# Mutating a nanobody against a VOC domain-containing protein

Target, a VOC domain-containing protein: MTGFADHRRIATITLVVADYDEAIAWYVGKLGFVLCDDIELGDGKRWVTVTPAVGQGPRLLLAEALDDVQKSRVGDQTGGRVVLFLETDDFARDHATMLENGVEFHETPRHEPYGTVAVFADLYGNLWDLIEPKR

Starting nanobody, numbered sequentially along the chain: QVQLVESGGGLVQAGGSLRLSCAASGYDIDYSSMGWFRQAPGKEREGVAAMTAELDLALYADSVKGRFTISRDKGKNTVYLQMDSLKPEDTATYYCAARPPTTTPKPRRHWGQGTQVTVSS

This is the structural model for those sequences.
């Protein structure tokens, strides 16, 4: 047993992006995410967060790349591995909607023992899994 | 409809303090980004302080860091701006603003009517 309390959670996950507004438009418009924060108090830096569902799970912090190291990670945050898994209660519904919205899927759906899954790419090429877990 | 009501403005001498309140109705502010803005005569409205949705991280404009503190009271659905070490250049109408979560990429903020803060030298 660790000495950590069970009150902890991963609240925010950073995704490095090329431009705040284009990333907002893609995640909100293509994936149906909710824009939670967009705060700027001078200096051009913004605090931008999006989530699939308010009050549930972590938020993505969309962080505009500032230097060459960060810019090199736009679209390549995990070196070609899936960066995040988007769980759904209805794969067929969400897969169809995402296709209609122009989301690029890199495979036809797979029916695995653990669930139905397909890899898709965001606007920069970061890979995600859309997954409906077997229940 | 979202309604925001500011209070706590007034006249104060330089070096003094004021606490602004923003009472919200029509939605739960815990899920909204909340902010304080100000506008002096002949100037554009500028952001002063903000509090992020849910996590309540506080962000400040450079001109007020260390002097102003934003906070949220969940039980009263109210946001505060504690303003210490006030300067004449802080003189402005102060507005509370809310941005509820949205599926619209460029949502409008909801604004209060404003409260006047005047700092005399």
């Amino acid at each position: 047993m660790t000495g950590f309390a069970d009150h902890r959670r991963i609240a925010t996950i950073t995704l490095v992006v090329a431009d705040y507004d284009e990333a907002i438009a893609w995640y909100v418009g293509k994936l149906g995410f909710v824009l939670c924060d967009d705060i700027e108090l001078g200096d051009g830096k913004r605090w931008v967060t999006v989530t699939p569902a308010v009050g549930q799970g972590p938020r993505l912090l969309l962080a505009e790349a500032l230097d060459d190291v960060q810019k090199s990670r736009v679209g390549d945050q995990t070196g070609g591995r899936v960066v995040l898994f988007l769980e759904t209660d209805d794969f067929a519904r969400d897969h169809a909607t995402m296709l209609e919205n122009g989301v690029e899927f890199h495979e036809t759906p797979r029916h695995e023992p653990y669930g139905t899954v397909a890899v898709f790419a965001d606007l920069y090429g970061n890979l995600w899994d859309l997954i409906e877990p077997k229940r | 409809q979202v309604q925001l009501v500011e209070s706590g403005g007034g006249l104060v001498q330089a070096g003094g303090s004021l606490r602004l309140s923003c009472a919200a109705s029509g939605y739960d502010i815990d899920y909204s980004s909340m902010g304080w803005f100000r506008q002096a005569p002949g100037k554009e409205r500028e952001g002063v302080a903000a509090m992020t949705a849910e996590l309540d991280l506080a962000l400040y404009a450079d001109s007020v860091k260390g002097r102003f503190t934003i906070s949220r009271d969940k039980g009263k659905n109210t946001v505060y701006l504690q303003m210490d070490s006030l300067k004449p250049e802080d003189t402005a109408t102060y507005y509370c603003a809310a941005r509820p979560p949205t599926t619209t990429p460029k949502p409008r903020r909801h604004w209060g009517q404003g409260t006047q803060v005047t700092v005399s030298s």

All structures and binding effects described here are predicted by computation rather than measured at the bench.

## 1. Ala53Leu and Pro101Ser

Ala53Leu in CDR2 with Pro101Ser in CDR3 underperforms the starting design in silico. Leucine keeps the backbone hydrogen bond to target Asp37 and adds contact with target Cys36 and Val54. The small, polar serine, however, only grazes that Val54, where proline rested against it. Lost nonpolar contact may outweigh the gain, and the starting design remains the current lead.

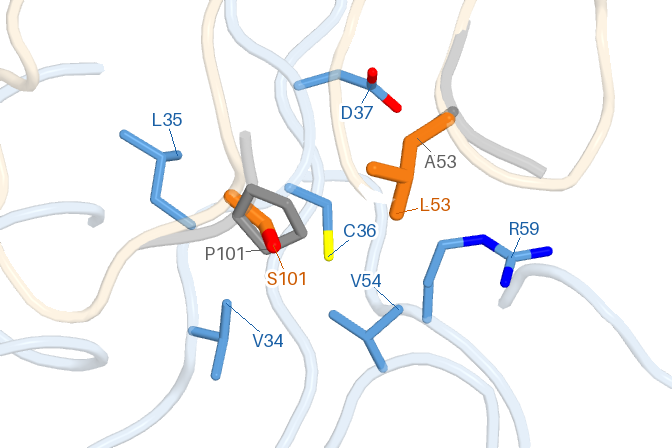
Ala53Leu and Pro101Ser near target Cys36, Asp37 and Val54, with old side chains gray, new ones orange and target residues blue. Dashes in these pictures mark polar contacts in a single prediction; the text follows the consensus of the predictions, so the two can differ.

## 2. Leu57Glu, Leu59Ile and Thr103Asp

Together, Leu57Glu, Leu59Ile and Thr103Asp are predicted to weaken binding. Isoleucine preserves the contacts with target Ile39 and Trp47, and binder position 103 stays peripheral. Glutamate largely gives up leucine's contact with target Trp47, plausibly because a carboxylate is a poor partner for an aromatic face.

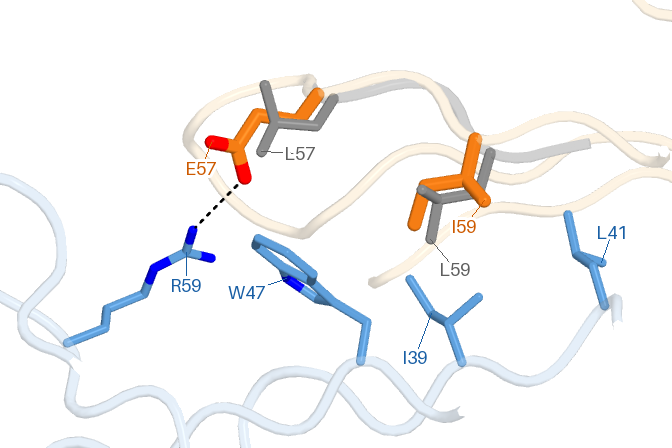
Leu59Ile and Leu57Glu beside target Ile39 and Trp47.

## 3. Ser33Phe and Glu54Tyr

With Ser33Phe and Glu54Tyr, the nanobody underperforms by a wide margin in silico, and no reliable complex emerges. In the current lead, Ser33 of CDR1 hydrogen-bonds to target Asp37 and the Cys36 backbone, while binder Glu54 forms a salt bridge with target Arg59. The rings cannot reproduce that set of interactions and may also crowd the interface.

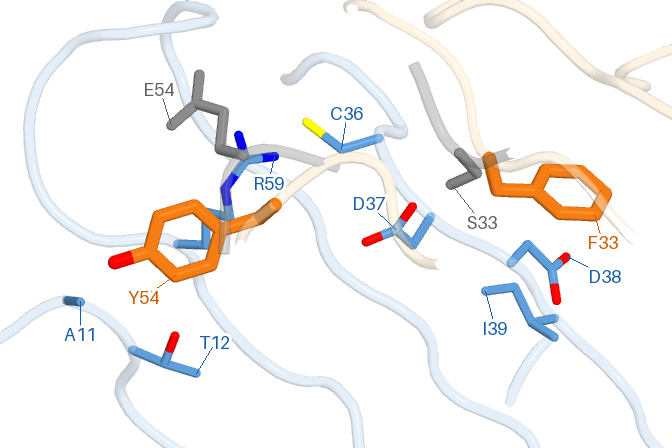
Glu54Tyr and Ser33Phe with target Cys36, Asp37, Ile39 and Arg59.

## 4. Ser33Asp and Leu57Phe

Predicted binding weakens with Ser33Asp and Leu57Phe. Phenylalanine lies against target Trp47, as leucine did. Aspartate finds a hydrogen bond to the target's Asp38 backbone, as does binder Arg109, but it also brings a negative charge close to target Asp37. Replacing a hydrogen-bond partner with a like charge is the likelier problem.

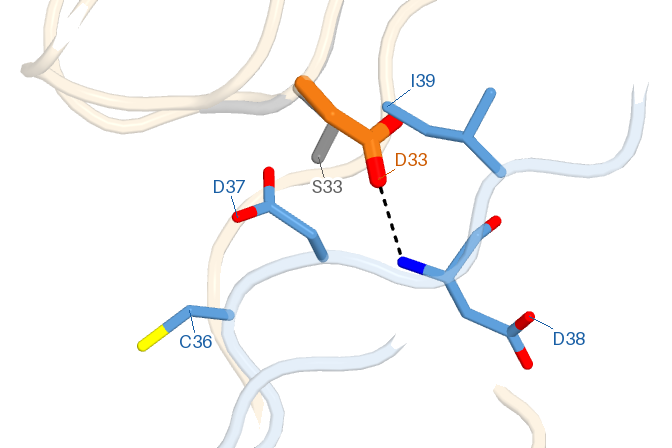
Ser33Asp beside target Asp37, Asp38 and Ile39.

## 5. Tyr31Arg, Ser33Gly and Thr104Ile

The variant carrying Tyr31Arg, Ser33Gly and Thr104Ile underperforms in silico. Arginine only skims target Val54, which tyrosine leaned on. Glycine loses serine's hydrogen bonds and its contact with target Ile39, while binder position 104 remains marginal. Removing a side chain here leaves CDR1 with little to hold, which probably explains the decline.

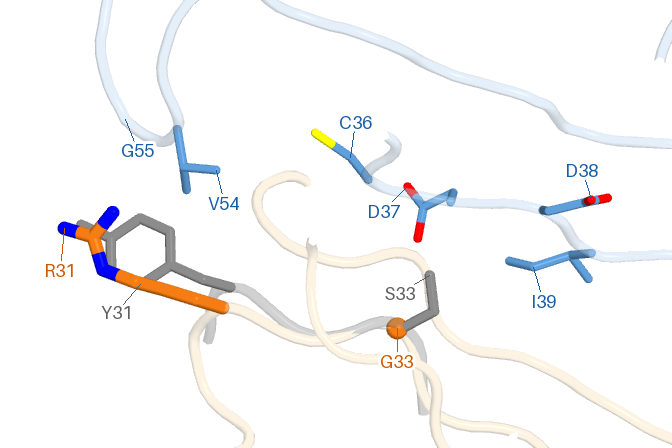
Ser33Gly and Tyr31Arg near target Asp37, Ile39 and Val54.

## 6. Ser33Asp and Thr103Ile

Pairing Ser33Asp with Thr103Ile is predicted to weaken binding. Isoleucine, like threonine, merely brushes target Val28, Phe33 and Val34. Aspartate again sits close to target Asp37. Seeing the same clash with a different companion mutation supports charge repulsion as the cause, without proving it.

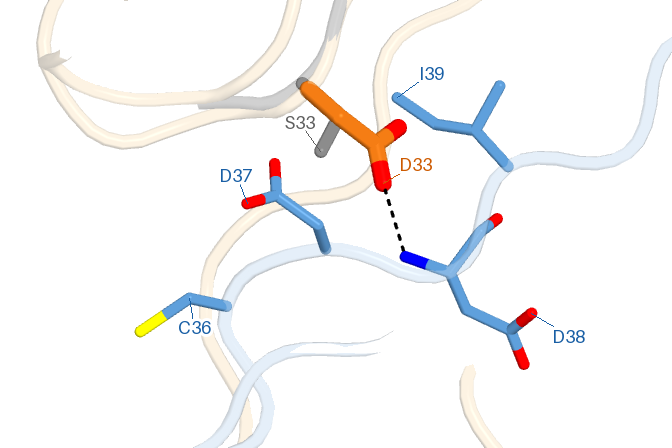
Ser33Asp with target Cys36, Asp37, Asp38 and Ile39.

## 7. Glu54Leu, Leu55Asp and Pro101Ile

Glu54Leu, Leu55Asp and Pro101Ile together outperform the starting design in silico, and this variant becomes the current lead. The salt bridge to target Arg59 moves from binder position 54 to Asp55, replacing Leu55's contact with target Ala11. Binder Ala53 also gains a backbone hydrogen bond to that arginine. In CDR3, isoleucine covers target Val34, Cys36 and Val54, where proline reached only Val54.

A broader nonpolar contact with a preserved charge pair is a plausible explanation, though no single mutation can take the credit. The gain comes even though binder Ser33 loses its hydrogen bond to target Asp37 and binder Thr52 leaves target Trp47.

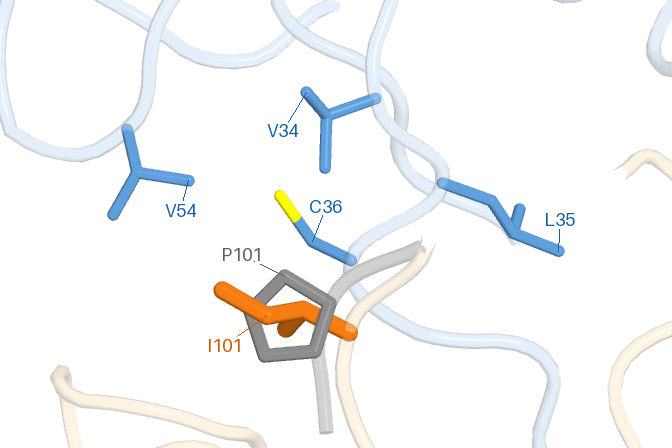
Pro101Ile with target Val34, Cys36 and Val54.

## 8. Ser33Val, Ala53Arg and Leu54Trp

Introducing Ser33Val, Ala53Arg and Leu54Trp is predicted to weaken binding sharply, and the nanobody cannot be placed with confidence. In the current lead, Ser33 touches target Ile39, and binder Ala53 lies close enough for backbone hydrogen bonds to target Asp37 and Arg59. All three replacements are larger, so crowding is a reasonable guess.

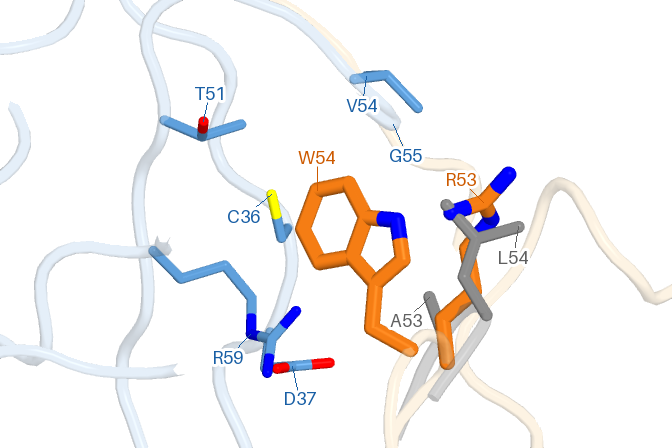
Leu54Trp and Ala53Arg near target Asp37, Val54 and Arg59.

## 9. Tyr31Ile, Leu57Ala and Pro107His

The combination of Tyr31Ile, Leu57Ala and Pro107His underperforms the current lead in silico. Histidine keeps proline's contact with target Leu35 and adds a hydrogen bond to target Asp38. But the shorter side chains at binder positions 31 and 57 no longer reach target Val54 and Trp47, respectively. Those losses appear to outweigh the new bond.

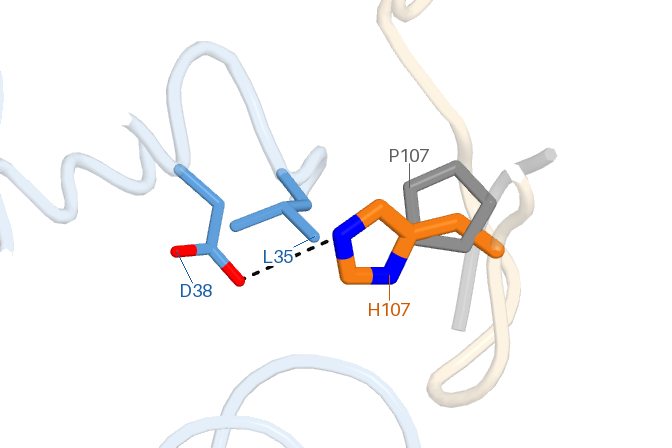
Pro107His beside target Leu35 and Asp38.

## 10. Ile101Gln and Thr102Ile

A large drop in predicted binding follows Ile101Gln and Thr102Ile. Glutamine retains target Cys36 and Val54 but loses Val34, and puts a polar amide on a nonpolar patch. Binder position 102 loses its backbone-to-backbone hydrogen bond with target Leu35. Because that bond uses main-chain atoms, its loss suggests that the loop has shifted away from the target strand.

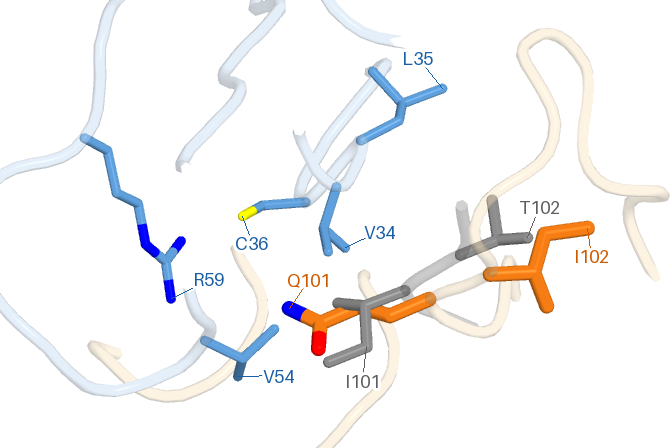
Ile101Gln and Thr102Ile along target Val34, Leu35, Cys36 and Val54.

## 11. Tyr31Ile and Asp55Glu

This variant, Tyr31Ile with Asp55Glu, underperforms in silico. The longer glutamate forms salt bridges with both Arg9 and Arg59 of the target, but isoleucine again fails to replace tyrosine against target Val54. Exposed salt bridges often contribute little because water competes for the charges, so the extra one may not repay that loss.

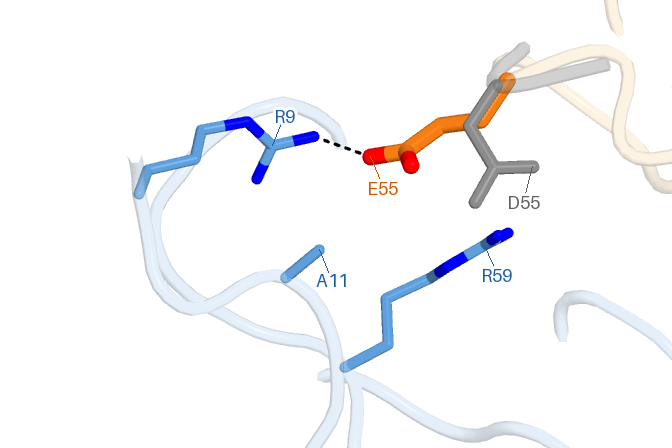
Asp55Glu with target Arg9, Ala11 and Arg59.

## 12. Thr102Val, Thr103Val and Pro107Met

Binding is predicted to weaken with Thr102Val, Thr103Val and Pro107Met. Binder Val102 keeps the backbone bond to target Leu35, and position 103 stays at the fringe. Methionine finds no lasting contact in this variant, giving up proline's hold on target Leu35, and binder Arg99 loses a salt bridge to target Asp38. Either loss could contribute.

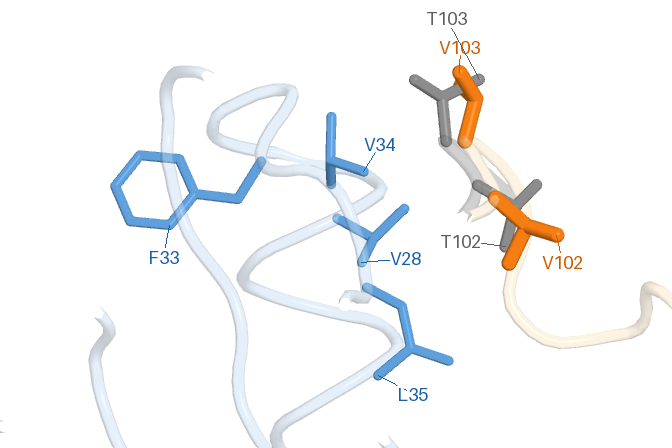
Thr102Val and Thr103Val near target Val28, Phe33, Val34 and Leu35.

## 13. Thr52Tyr, Ala53His and Arg99Tyr

Thr52Tyr, Ala53His and Arg99Tyr underperform severely in silico, leaving no trustworthy binding geometry. In the current lead, Thr52 and Ala53 lie against target Asp37, and binder Arg99 engages the backbone and charge of target Asp38. Adding rings at close quarters while removing a complementary charge probably disrupts the fit to this acidic stretch.

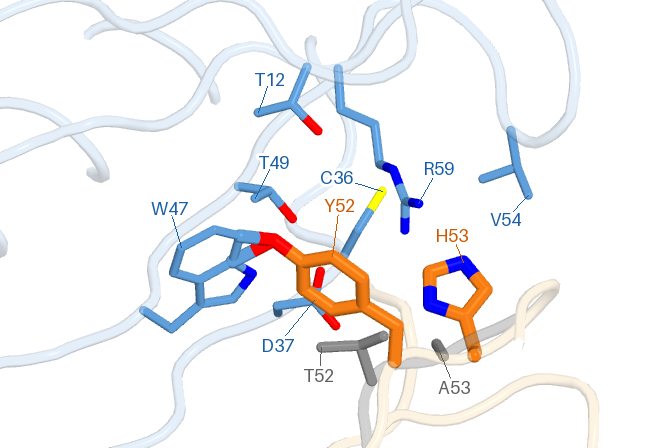
Thr52Tyr and Ala53His near target Asp37, Trp47 and Arg59.

## 14. Thr103Arg and Thr104Lys

Thr103Arg and Thr104Lys are predicted to strengthen binding, and both carry forward into the current lead. Where threonine made only glancing contact, arginine hydrogen-bonds to the backbone of target Gly32 and rests on target Val34. Its length and hydrogen-bond donors may supply what aspartate, isoleucine and valine lacked here. Lysine remains only lightly in touch with target Val28 and Leu35, so its contribution is unclear.

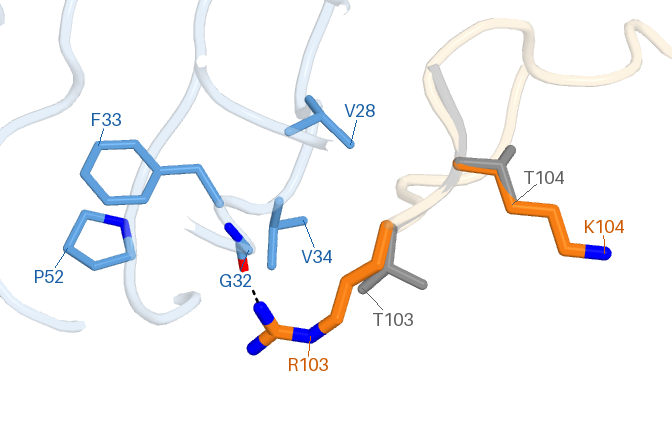
Thr103Arg and Thr104Lys near target Val28, Gly32 and Val34.

## 15. Ser33Lys, Leu54Trp and Arg99Tyr

With Ser33Lys, Leu54Trp and Arg99Tyr, the variant heavily underperforms in silico and has no dependable docked arrangement. Lysine might seem suited to the target's Asp37 and Asp38, but it may not fit in serine's place beside target Ile39. Tryptophan adds further bulk, and tyrosine removes the charge that paired with target Asp38. Their separate effects cannot be resolved.

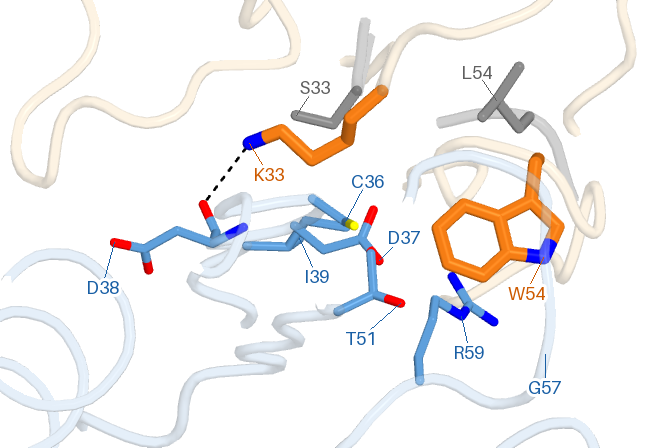
Leu54Trp and Ser33Lys near target Asp37, Asp38, Ile39 and Arg59.

## 16. Pro105Thr and Pro107Met

The Pro105Thr and Pro107Met variant outperforms the current lead in silico and replaces it. Threonine extends proline's contact with the target helix from Val28 to Ala25. Methionine spans target Leu35, Asp37 and Asp38, where proline met only Leu35. Binder Tyr31 settles back against target Val54, although binder Arg99 loses its salt bridge.

The same methionine made no lasting contact in variant 12, so its effect seems to depend on its neighbors. Removing both prolines may let CDR3 follow the target's surface more closely.

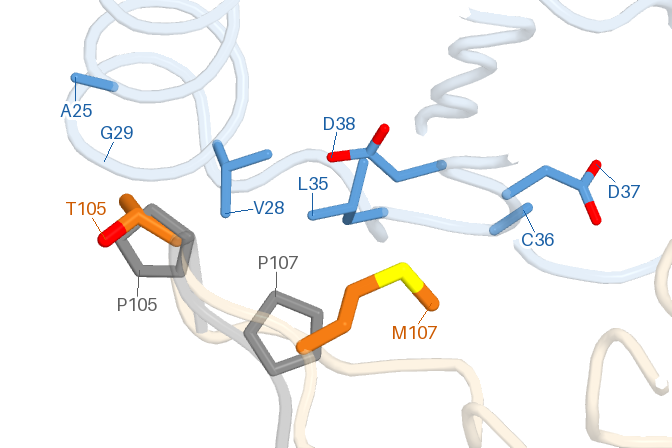
Pro105Thr and Pro107Met with target Ala25, Val28, Leu35, Asp37 and Asp38.

## 17. Leu54Phe, Asp55Gln and Met107Tyr

Leu54Phe, Asp55Gln and Met107Tyr are predicted to weaken binding. Phenylalanine adds contact with target Arg59, and glutamine hydrogen-bonds to the target's Ala11 backbone, but the salt bridge to Arg59 disappears. Tyrosine trades methionine's broad contact for a hydrogen bond to target Asp38 while keeping Leu35. Binder Tyr31 also leaves target Val54. The new interactions apparently fall short of those surrendered.

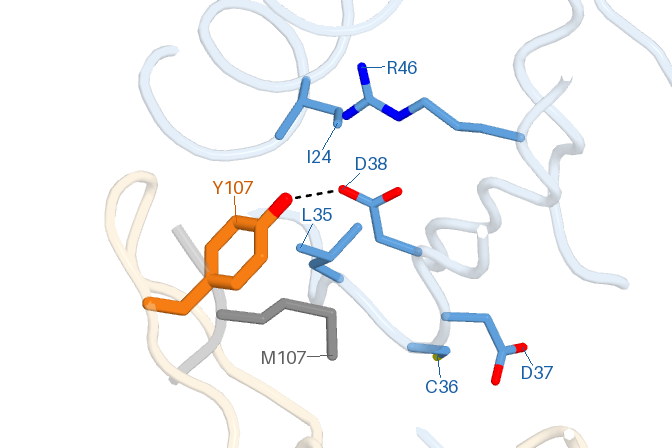
Met107Tyr beside target Leu35, Asp37 and Asp38.

## 18. Ser33Val, Leu54Trp and Thr102Ile

Combining Ser33Val, Leu54Trp and Thr102Ile greatly weakens predicted binding. Valine adds contact with target Asp37, and tryptophan spreads over target Cys36, Val54, Gly55 and Arg59. Isoleucine keeps the backbone bond to target Leu35 but no longer nestles against it, and binder Met107 loses target Asp38. The contacts do not explain so large a drop, though each of these mutations has appeared in another strongly disfavored variant.

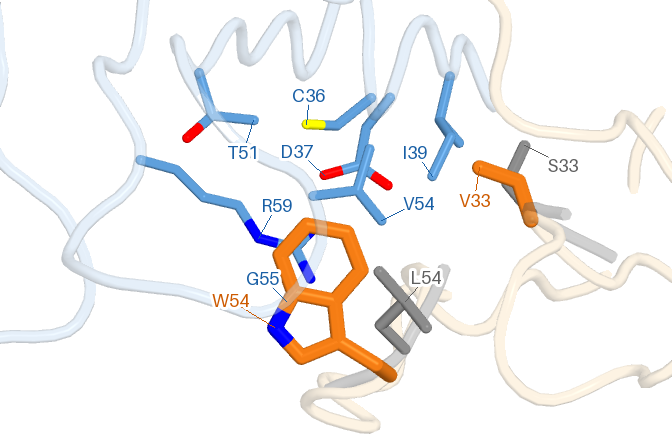
Leu54Trp and Ser33Val with target Cys36, Asp37, Ile39, Val54 and Arg59.

## The final design and what the target wants

Variant 16 is the best overall, with a confidently modelled interface, and it far outperforms the starting nanobody in silico. It carries Glu54Leu, Leu55Asp, Pro101Ile, Thr103Arg, Thr104Lys, Pro105Thr and Pro107Met.

Final sequence: QVQLVESGGGLVQAGGSLRLSCAASGYDIDYSSMGWFRQAPGKEREGVAAMTALDDLALYADSVKGRFTISRDKGKNTVYLQMDSLKPEDTATYYCAARPITRKTKMRRHWGQGTQVTVSS

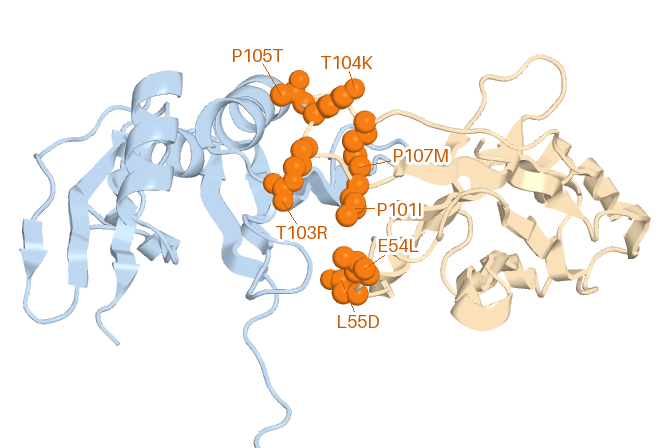
The final complex, with the target pale blue, the binder pale orange and side chains that differ from the start as orange spheres.

The predictions favor a CDR3 that follows the target strand from Val34 to Asp38. Binder Thr102 pairs its backbone with target Leu35, and binder Arg99 bonds to the target's Asp38 backbone. Around them, the favored residues are nonpolar Ile101 on the target's Val34, Cys36 and Val54 patch, Arg103 reaching the target's Gly32 backbone, Thr105 against the helix and flexible Met107 across the strand.

In the other loops, the predictions favor Tyr31 and Leu54 against target Val54, leucines at binder positions 57 and 59 against target Trp47, and an acidic residue such as Asp55 paired with target Arg59. Binder positions 33, 50, 52 and 53 stay small beside target Asp37 and Ile39, with serine favored at 33.

Since every variant combines mutations, the warnings are patterns rather than isolated effects. The predictions argue against bulk at binder positions 33, 52 and 53, aromatic rings at 54 and 99, isoleucine at 31 or 102, polar residues at 101 and a negative charge facing target Asp37. Added contacts are not enough when a variant gives up the ones already holding the loops in place.